A leucine on one of the target's helices sits in the middle of this site, offering a nonpolar surface between a cluster of acidic residues and a second helix that carries an arginine. The target is a response regulator transcription factor from an unclassified Arthrobacter, and the binder is a 92-residue helical minibinder.

Target sequence: MNEQLTAVVMETDPELRELLTALLEGSGYRVHASSTAREGIQLARKHQPDLVTTELHLPGMDGLEATRQIRAFSDTYILIISTSHDQLDVCLVLEAGADAYIAKPFSPRILQARVDALQRRPRNKFPAARPTQGNVLHHGGVAQHIPAS

Starting binder: MSIIEEIKKFMEELKEFGKEIEEEVPEEIAEKFKIALKGFEKLKEKIKDEEKLKDLRYYLKEIVELYKIPKNREQQAKEFYALYKYIKKLLQ

Co-folded model of the target and the binder:
Amino acid sequence: MNEQLTAVVMETDPELRELLTALLEGSGYRVHASSTAREGIQLARKHQPDLVTTELHLPGMDGLEATRQIRAFSDTYILIISTSHDQLDVCLVLEAGADAYIAKPFSPRILQARVDALQRRPRNKFPAARPTQGNVLHHGGVAQHIPAS
Amino acid sequence: MSIIEEIKKFMEELKEFGKEIEEEVPEEIAEKFKIALKGFEKLKEKIKDEEKLKDLRYYLKEIVELYKIPKNREQQAKEFYALYKYIKKLLQ
């Protein structure tokens, strides 16, 4: 099979689920969508996606728990798309392993830009590799640590 | 420029984009674009709430900016239709 990018979308709102599907397909993803966390986690296990998008408020299981369960078996990028503007919610999902958070209602333009940016930073799917040394080499030509902003 | 005048401006830009769509995509897909465009015009006429009109203006501007990025025309038409359905639901 080819190496096409794959995404899983977990979203209860059918119009938004269709929109996310169309936008991600426009970015080159093959999309598998679900309306529940349980189905979405099953799709993530089956397809080993390069990107998961998830709402925080899903039937039967919140997105924090869904993020934890997906991270237990996958290095996929996890993008939270949710109505919550609570900074604690944002903090908790990032600590649970999500990579980014977008509040609803969102700009389709900003969503596209974030998704395209993820494609420029491929994630290692096997945990044996050590993380790169990041910003160390960018500090004025001297090999010094530079804090991330 | 008033909120309504800005919405009209963005709608005219989308109408011009629609002419490009009609030239490049299957008739069925082009029809969906036209349905969505007419839907946005109807939505503009029905909304009386100033905050919802500001939201409509915002989304139309973001769609106009999105379509400045080179992409497959058939895909853009499908995205526009999905955007219309979502925004209609959001603004009631």

All structures and binding effects here are model predictions, so experiments could show something different.

That leucine is Leu19, and binder helix 4 covers it with Ala82, Leu83 and Tyr86. Nearby, binder Lys85 and Lys89 meet the target's acids, while helix 3 faces target Ser107, Arg109 and Gln112. Each mutant is built on and compared with the reference, meaning the best design so far, initially the starting binder.

With L66F, Y86R and K89M, predicted affinity decreases sharply. In the reference, Leu66 rests against target Gln112, Tyr86 covers target Glu15, Leu16 and Leu19, and Lys89 forms salt bridges with target Asp13 and Glu15. The mutant cannot be placed reliably, perhaps because it brings a charge to the leucines and removes one beside the acids.

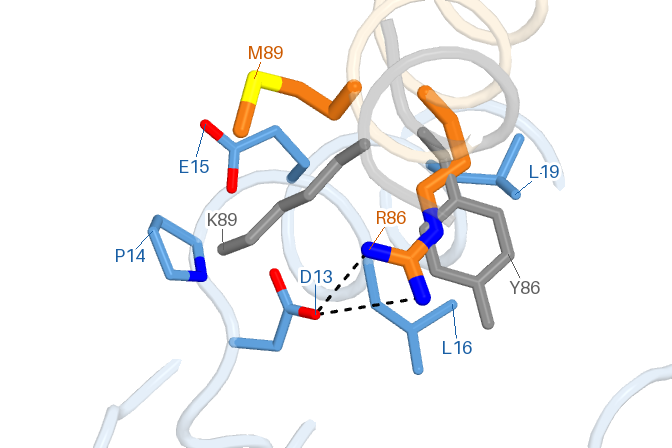
Y86R and K89M near target Asp13, Glu15, Leu16 and Leu19, with old side chains gray, new ones orange and target residues blue. Dashes in these pictures mark polar contacts in a single prediction; a bond that most other predictions lack is treated as absent in the text.

E65K, A82G and K89A together are strongly disfavored by the calculation. Lys65 puts a positive charge beside target Arg109, Gly82 only grazes target Leu19, and Ala89 loses the salt bridges. The binder shifts, and its Lys85 trades target Glu18 for Glu15. Poorer charge matching and lost packing probably both contribute.

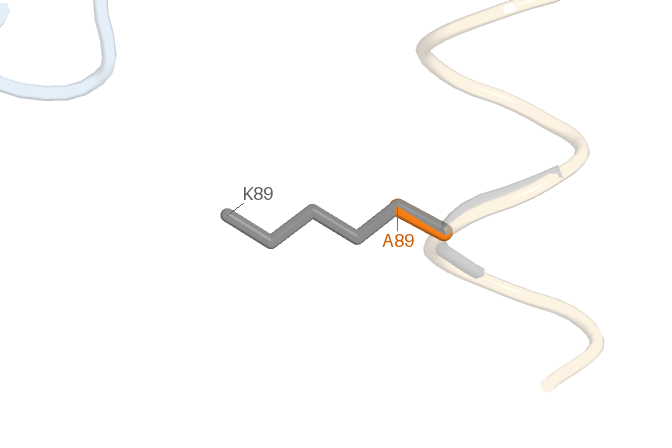
K89A, with the old binder laid onto the new pose.

Combining E62Q, L66Y and Y86T is expected to hurt badly. No dependable complex emerges, so only the old contacts offer clues. Glu62 on helix 3 hydrogen-bonds to target Ser107, which neutral glutamine might do more weakly, and threonine is probably too short to replace the ring of binder Tyr86.

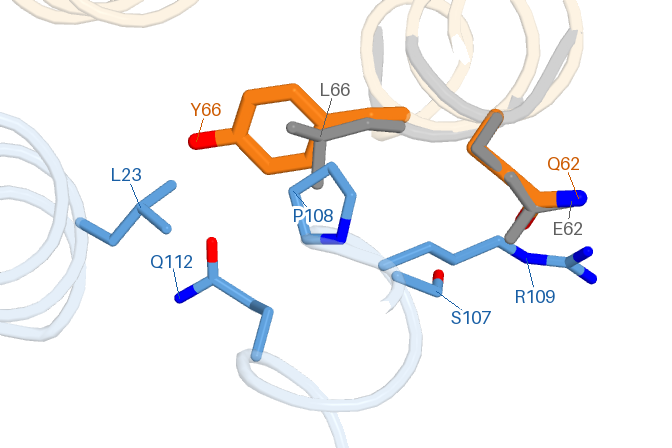
L66Y and E62Q laid onto the reference pose, near target Ser107, Arg109 and Gln112.

The pair E62R and K71F is predicted to be very harmful. In the reference, both positions make hydrogen bonds, Glu62 to target Ser107 and the loop residue Lys71 to target Gln112. Phenylalanine's side chain cannot make that bond, and arginine may be repelled by target Arg109, though the mutant's placement is too uncertain to tell.

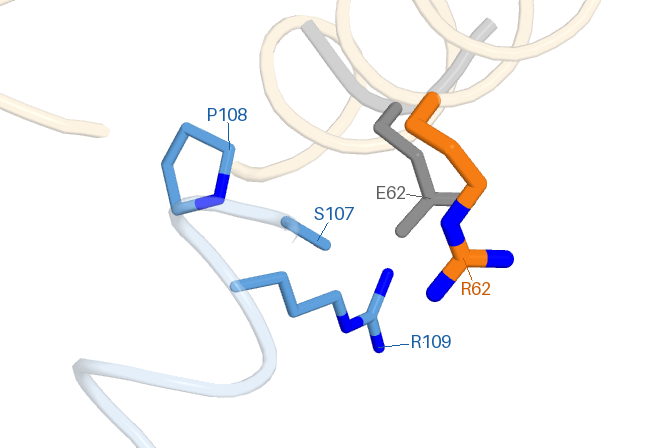
E62R beside target Ser107, Pro108 and Arg109.

E79F, Y86H and L90V, all on helix 4, bring a large decrease in predicted affinity. Glu79 originally lies against target Ala22 and Leu23, while Leu90 just brushes target Pro105. A smaller, more polar ring at binder position 86 may cover the target's leucines poorly, but there is no trustworthy pose to check.

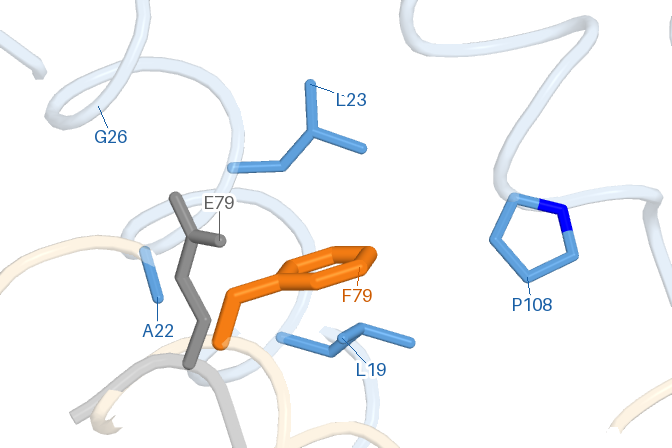
E79F near target Ala22, Leu23 and Gly26.

The calculation heavily disfavors A82M with L83V. Met82 still touches target Glu18 and Leu19, and Val83 still touches target Leu19 and Pro108. Binder Lys89 loses its packing against target Glu15, but binder Tyr58 now leans on target Ser107, and Tyr86 gains a hydrogen bond to the backbone of target Phe106. These contacts do not explain so large a loss.

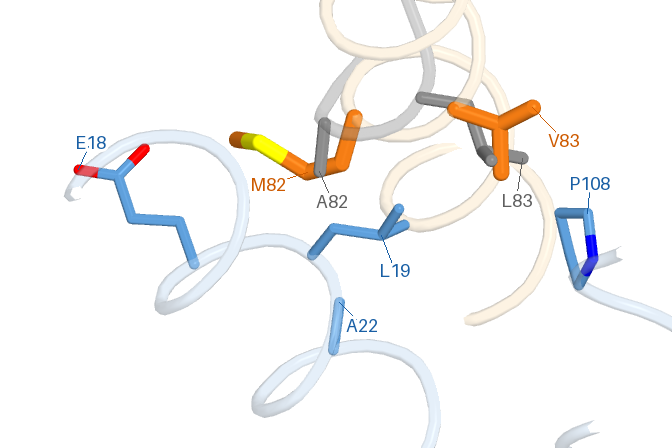
A82M and L83V with target Glu18, Leu19, Ala22 and Pro108.

For E79R plus Y86R, predicted affinity falls steeply, and the binding mode is unresolved. Both positions face largely nonpolar target residues in the reference. The acids nearby might seem to invite arginine, but its charged tip is probably a poor replacement for a ring lying over leucines.

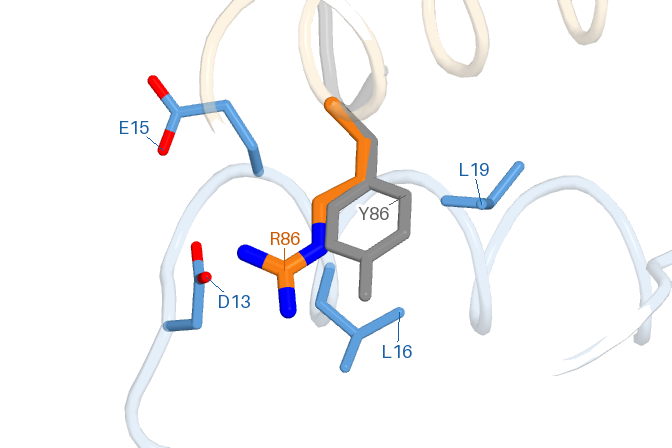
Y86R laid onto the reference pose, near target Asp13, Glu15, Leu16 and Leu19.

L83F with L90I is predicted to be harmless but no real gain, so the reference stays. Phe83 keeps the contacts with target Leu19 and Pro108, and binder Ile90 and Tyr59 both settle against target Pro105, while Lys89 stops packing against target Glu15. Position 83 apparently has room for a ring, at least alongside Ile90.

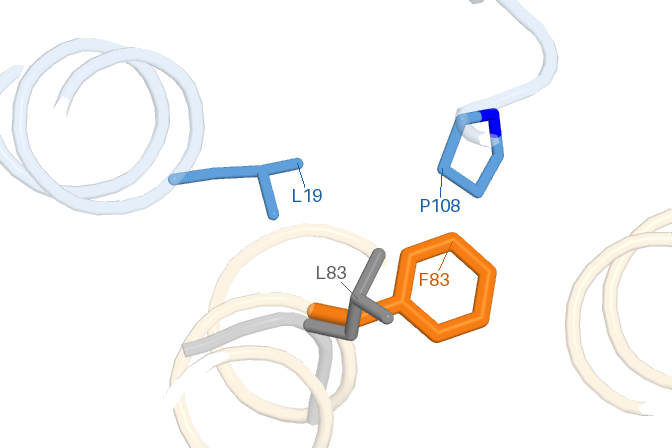
L83F with target Leu19 and Pro108.

E79R, L83A and K85D are expected to hurt severely, and they leave no credible bound arrangement. Alanine would give up much of Leu83's reach toward target Leu19 and Pro108. Aspartate would turn Lys85's salt bridge with target Glu18 into a likely repulsion.

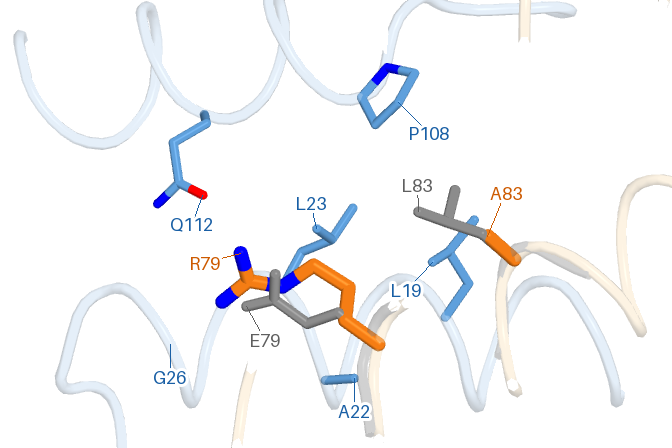
E79R and L83A laid onto the reference pose, near target Leu19, Ala22, Leu23 and Pro108.

With K54E, Y58F and Q76I, predicted affinity increases, and this mutant becomes the reference. Positions 54 on helix 3 and 76 on helix 4 make no lasting target contact before or after, and either ring at 58 only skims target Ser107. The contacts do not account for the gain, although an effect on the binder's own fold is possible.

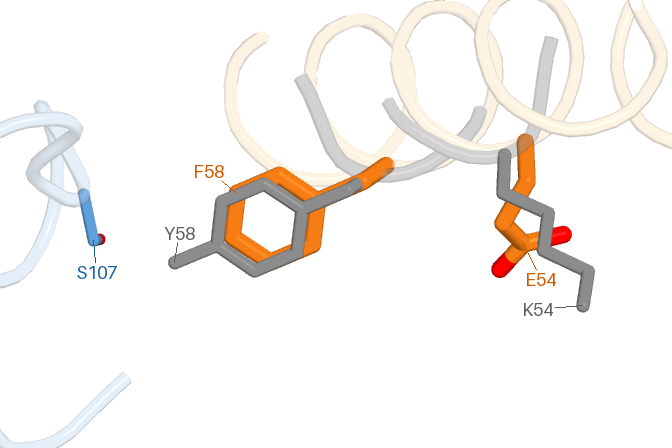
Y58F and K54E, shown with target Ser107.

Y59T, L66I and K71E are predicted to be highly harmful. In the new reference, Tyr59 lies against target Pro108, while Leu66 and Lys71 engage target Gln112. The mutant has no reliable pose. Two beta-branched residues may destabilize helix 3, and the charge reversal may disrupt the loop's hydrogen bond.

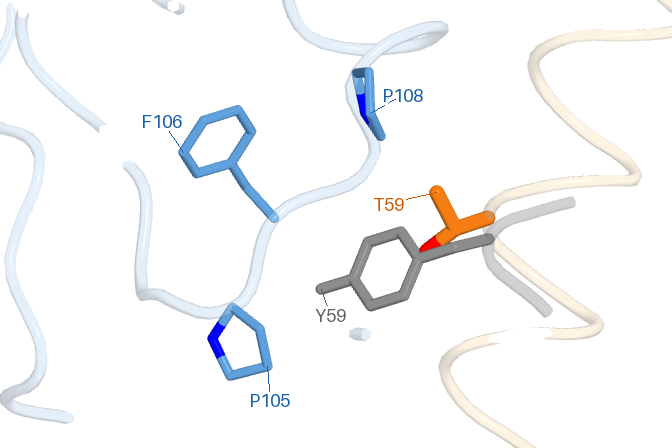
Y59T laid onto the reference pose, near target Pro105, Phe106 and Pro108.

Pairing E79Y with L83M greatly decreases predicted affinity. Tyr79 still meets target Ala22 and Leu23, and Met83 still meets target Leu19 and Pro108. With the same partners on both sides, the contacts leave this result unexplained.

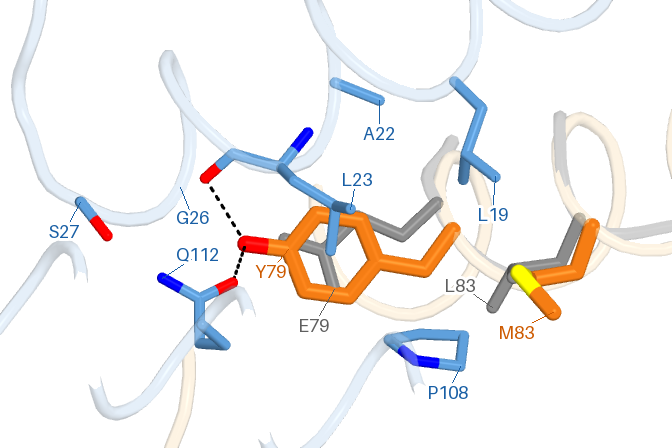
E79Y and L83M near target Leu19, Ala22, Leu23 and Pro108.

The mutant carrying E79W and K89Y is strongly disfavored by the calculation. Trp79 extends to target Gly26 and hydrogen-bonds to the backbone of target Ala22, but binder Gln75 loses its own bond there. Tyr89 hardly reaches target Asp13 and cannot form the lysine's salt bridges. New packing between binder Lys85 and target Glu15 seems insufficient to compensate.

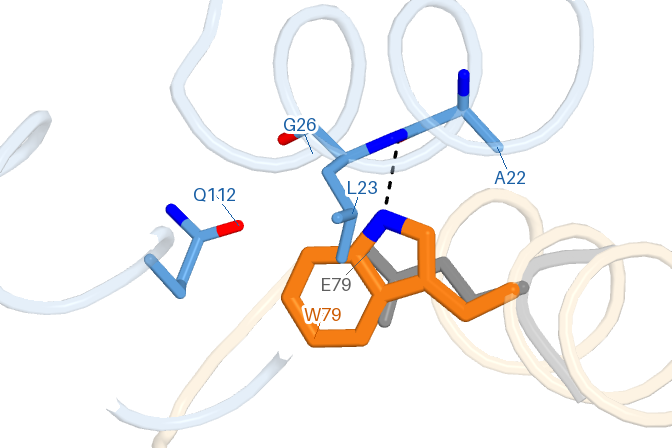
E79W with target Ala22, Leu23, Gly26 and Gln112.

E65Q and L66V on helix 3 are expected to hurt a great deal. Glu65 forms a salt bridge with target Arg109 in this reference, whereas Gln65 offers only a hydrogen bond. The shorter Val66 loses steady contact with target Gln112. Either substitution could loosen this side of the interface.

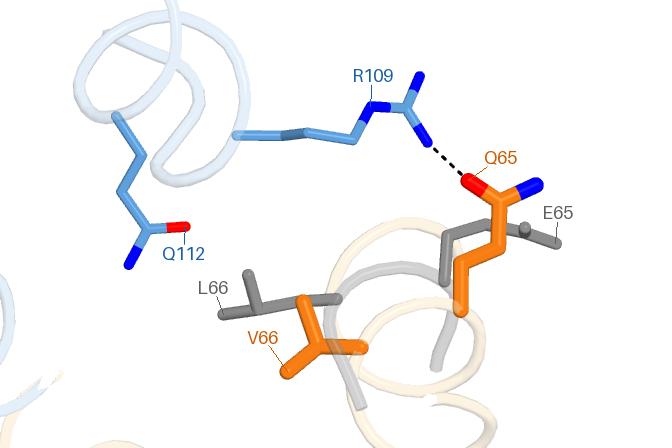
E65Q and L66V with target Arg109 and Gln112.

E13I with Y86W is favored by the calculation, and both substitutions pass into the reference. Binder position 13, on helix 1, has no stable target contact in either form. Trp86 gives up target Glu15, keeps Leu16 and Leu19, and adds Pro105 and Phe106. Its larger ring spans the target's helix and loop, a plausible source of the gain, though E13I may contribute.

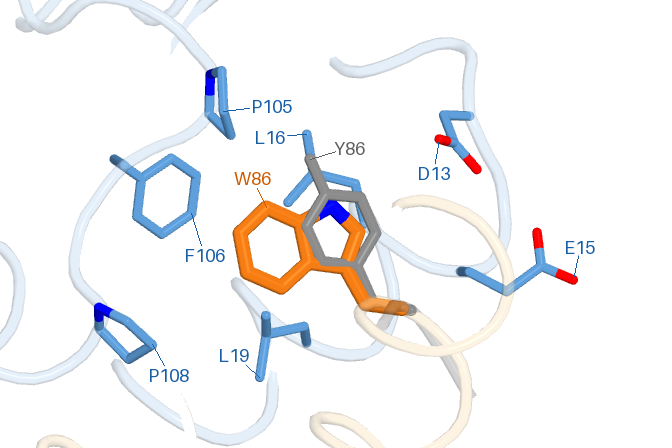
Y86W among target Glu15, Leu16, Leu19, Pro105 and Phe106.

K38E with W86Y decreases predicted affinity. Position 38, on helix 2, does not engage the target either way. Tyr86 retains target Leu16 and Leu19 but loses Pro105 and Phe106, and binder Leu90 also comes off target Pro105. Since Ile13 is still present, this supports a role for the tryptophan, although K38E prevents a clean comparison.

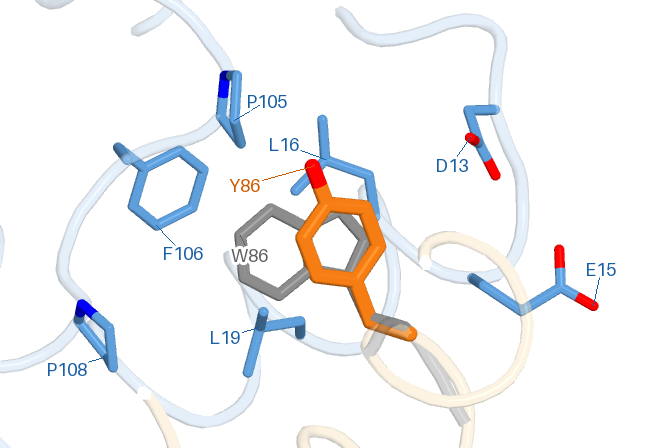
W86Y among target Glu15, Leu16, Leu19, Pro105 and Phe106.

Together, E62M, K71M and A82K are predicted to be very harmful, with no convincing complex. Methionine cannot reproduce Glu62's hydrogen bond to target Ser107 and salt bridge to target Arg109, or Lys71's bond to target Gln112. Lys82 may also crowd target Leu19.

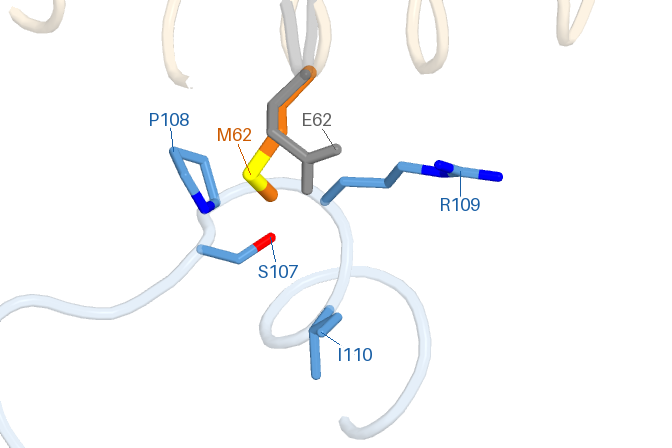
E62M near target Ser107, Pro108, Arg109 and Ile110.

The best design overall is the starting binder with E13I, K54E, Y58F, Q76I and Y86W. The calculation favors it over the start and models its interface with confidence.

Final sequence: MSIIEEIKKFMEILKEFGKEIEEEVPEEIAEKFKIALKGFEKLKEKIKDEEKLEDLRFYLKEIVELYKIPKNREQIAKEFYALYKWIKKLLQ

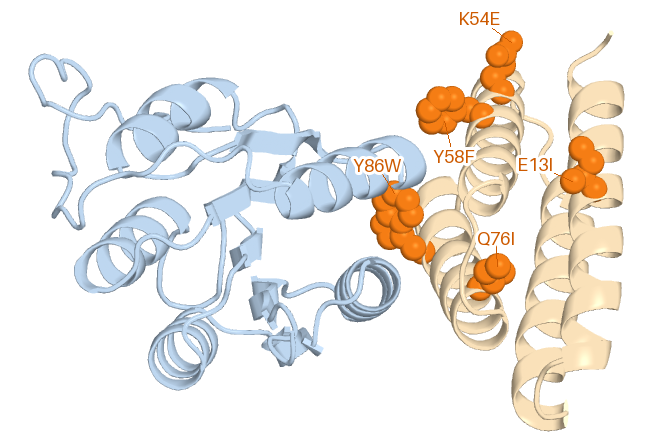
The final complex, with the target pale blue, the binder pale orange and side chains that differ from the start as orange spheres.

For this target, the predictions favor a nonpolar center on binder helix 4. That means tryptophan at 86 spanning target Leu16, Leu19, Pro105 and Phe106, alanine at 82, and leucine at 83 and 90, with the Phe83 and Ile90 pair also tolerated. On helix 3, Tyr59 adds a ring against target Pro108.

Around that center, they favor matched charges and hydrogen bonds: lysines at 85 and 89 for the target's acids, glutamates at 62 and 65 toward target Ser107 and Arg109, Gln75 at the backbone of target Ala22, and Lys71 at target Gln112, with Leu66 packed alongside. They argue against removing or reversing those charges, putting a smaller or charged residue at 86, replacing Leu66 or Ala82, or placing an aromatic residue or arginine at 79. Every mutant combines substitutions, so these preferences for individual positions remain inferences.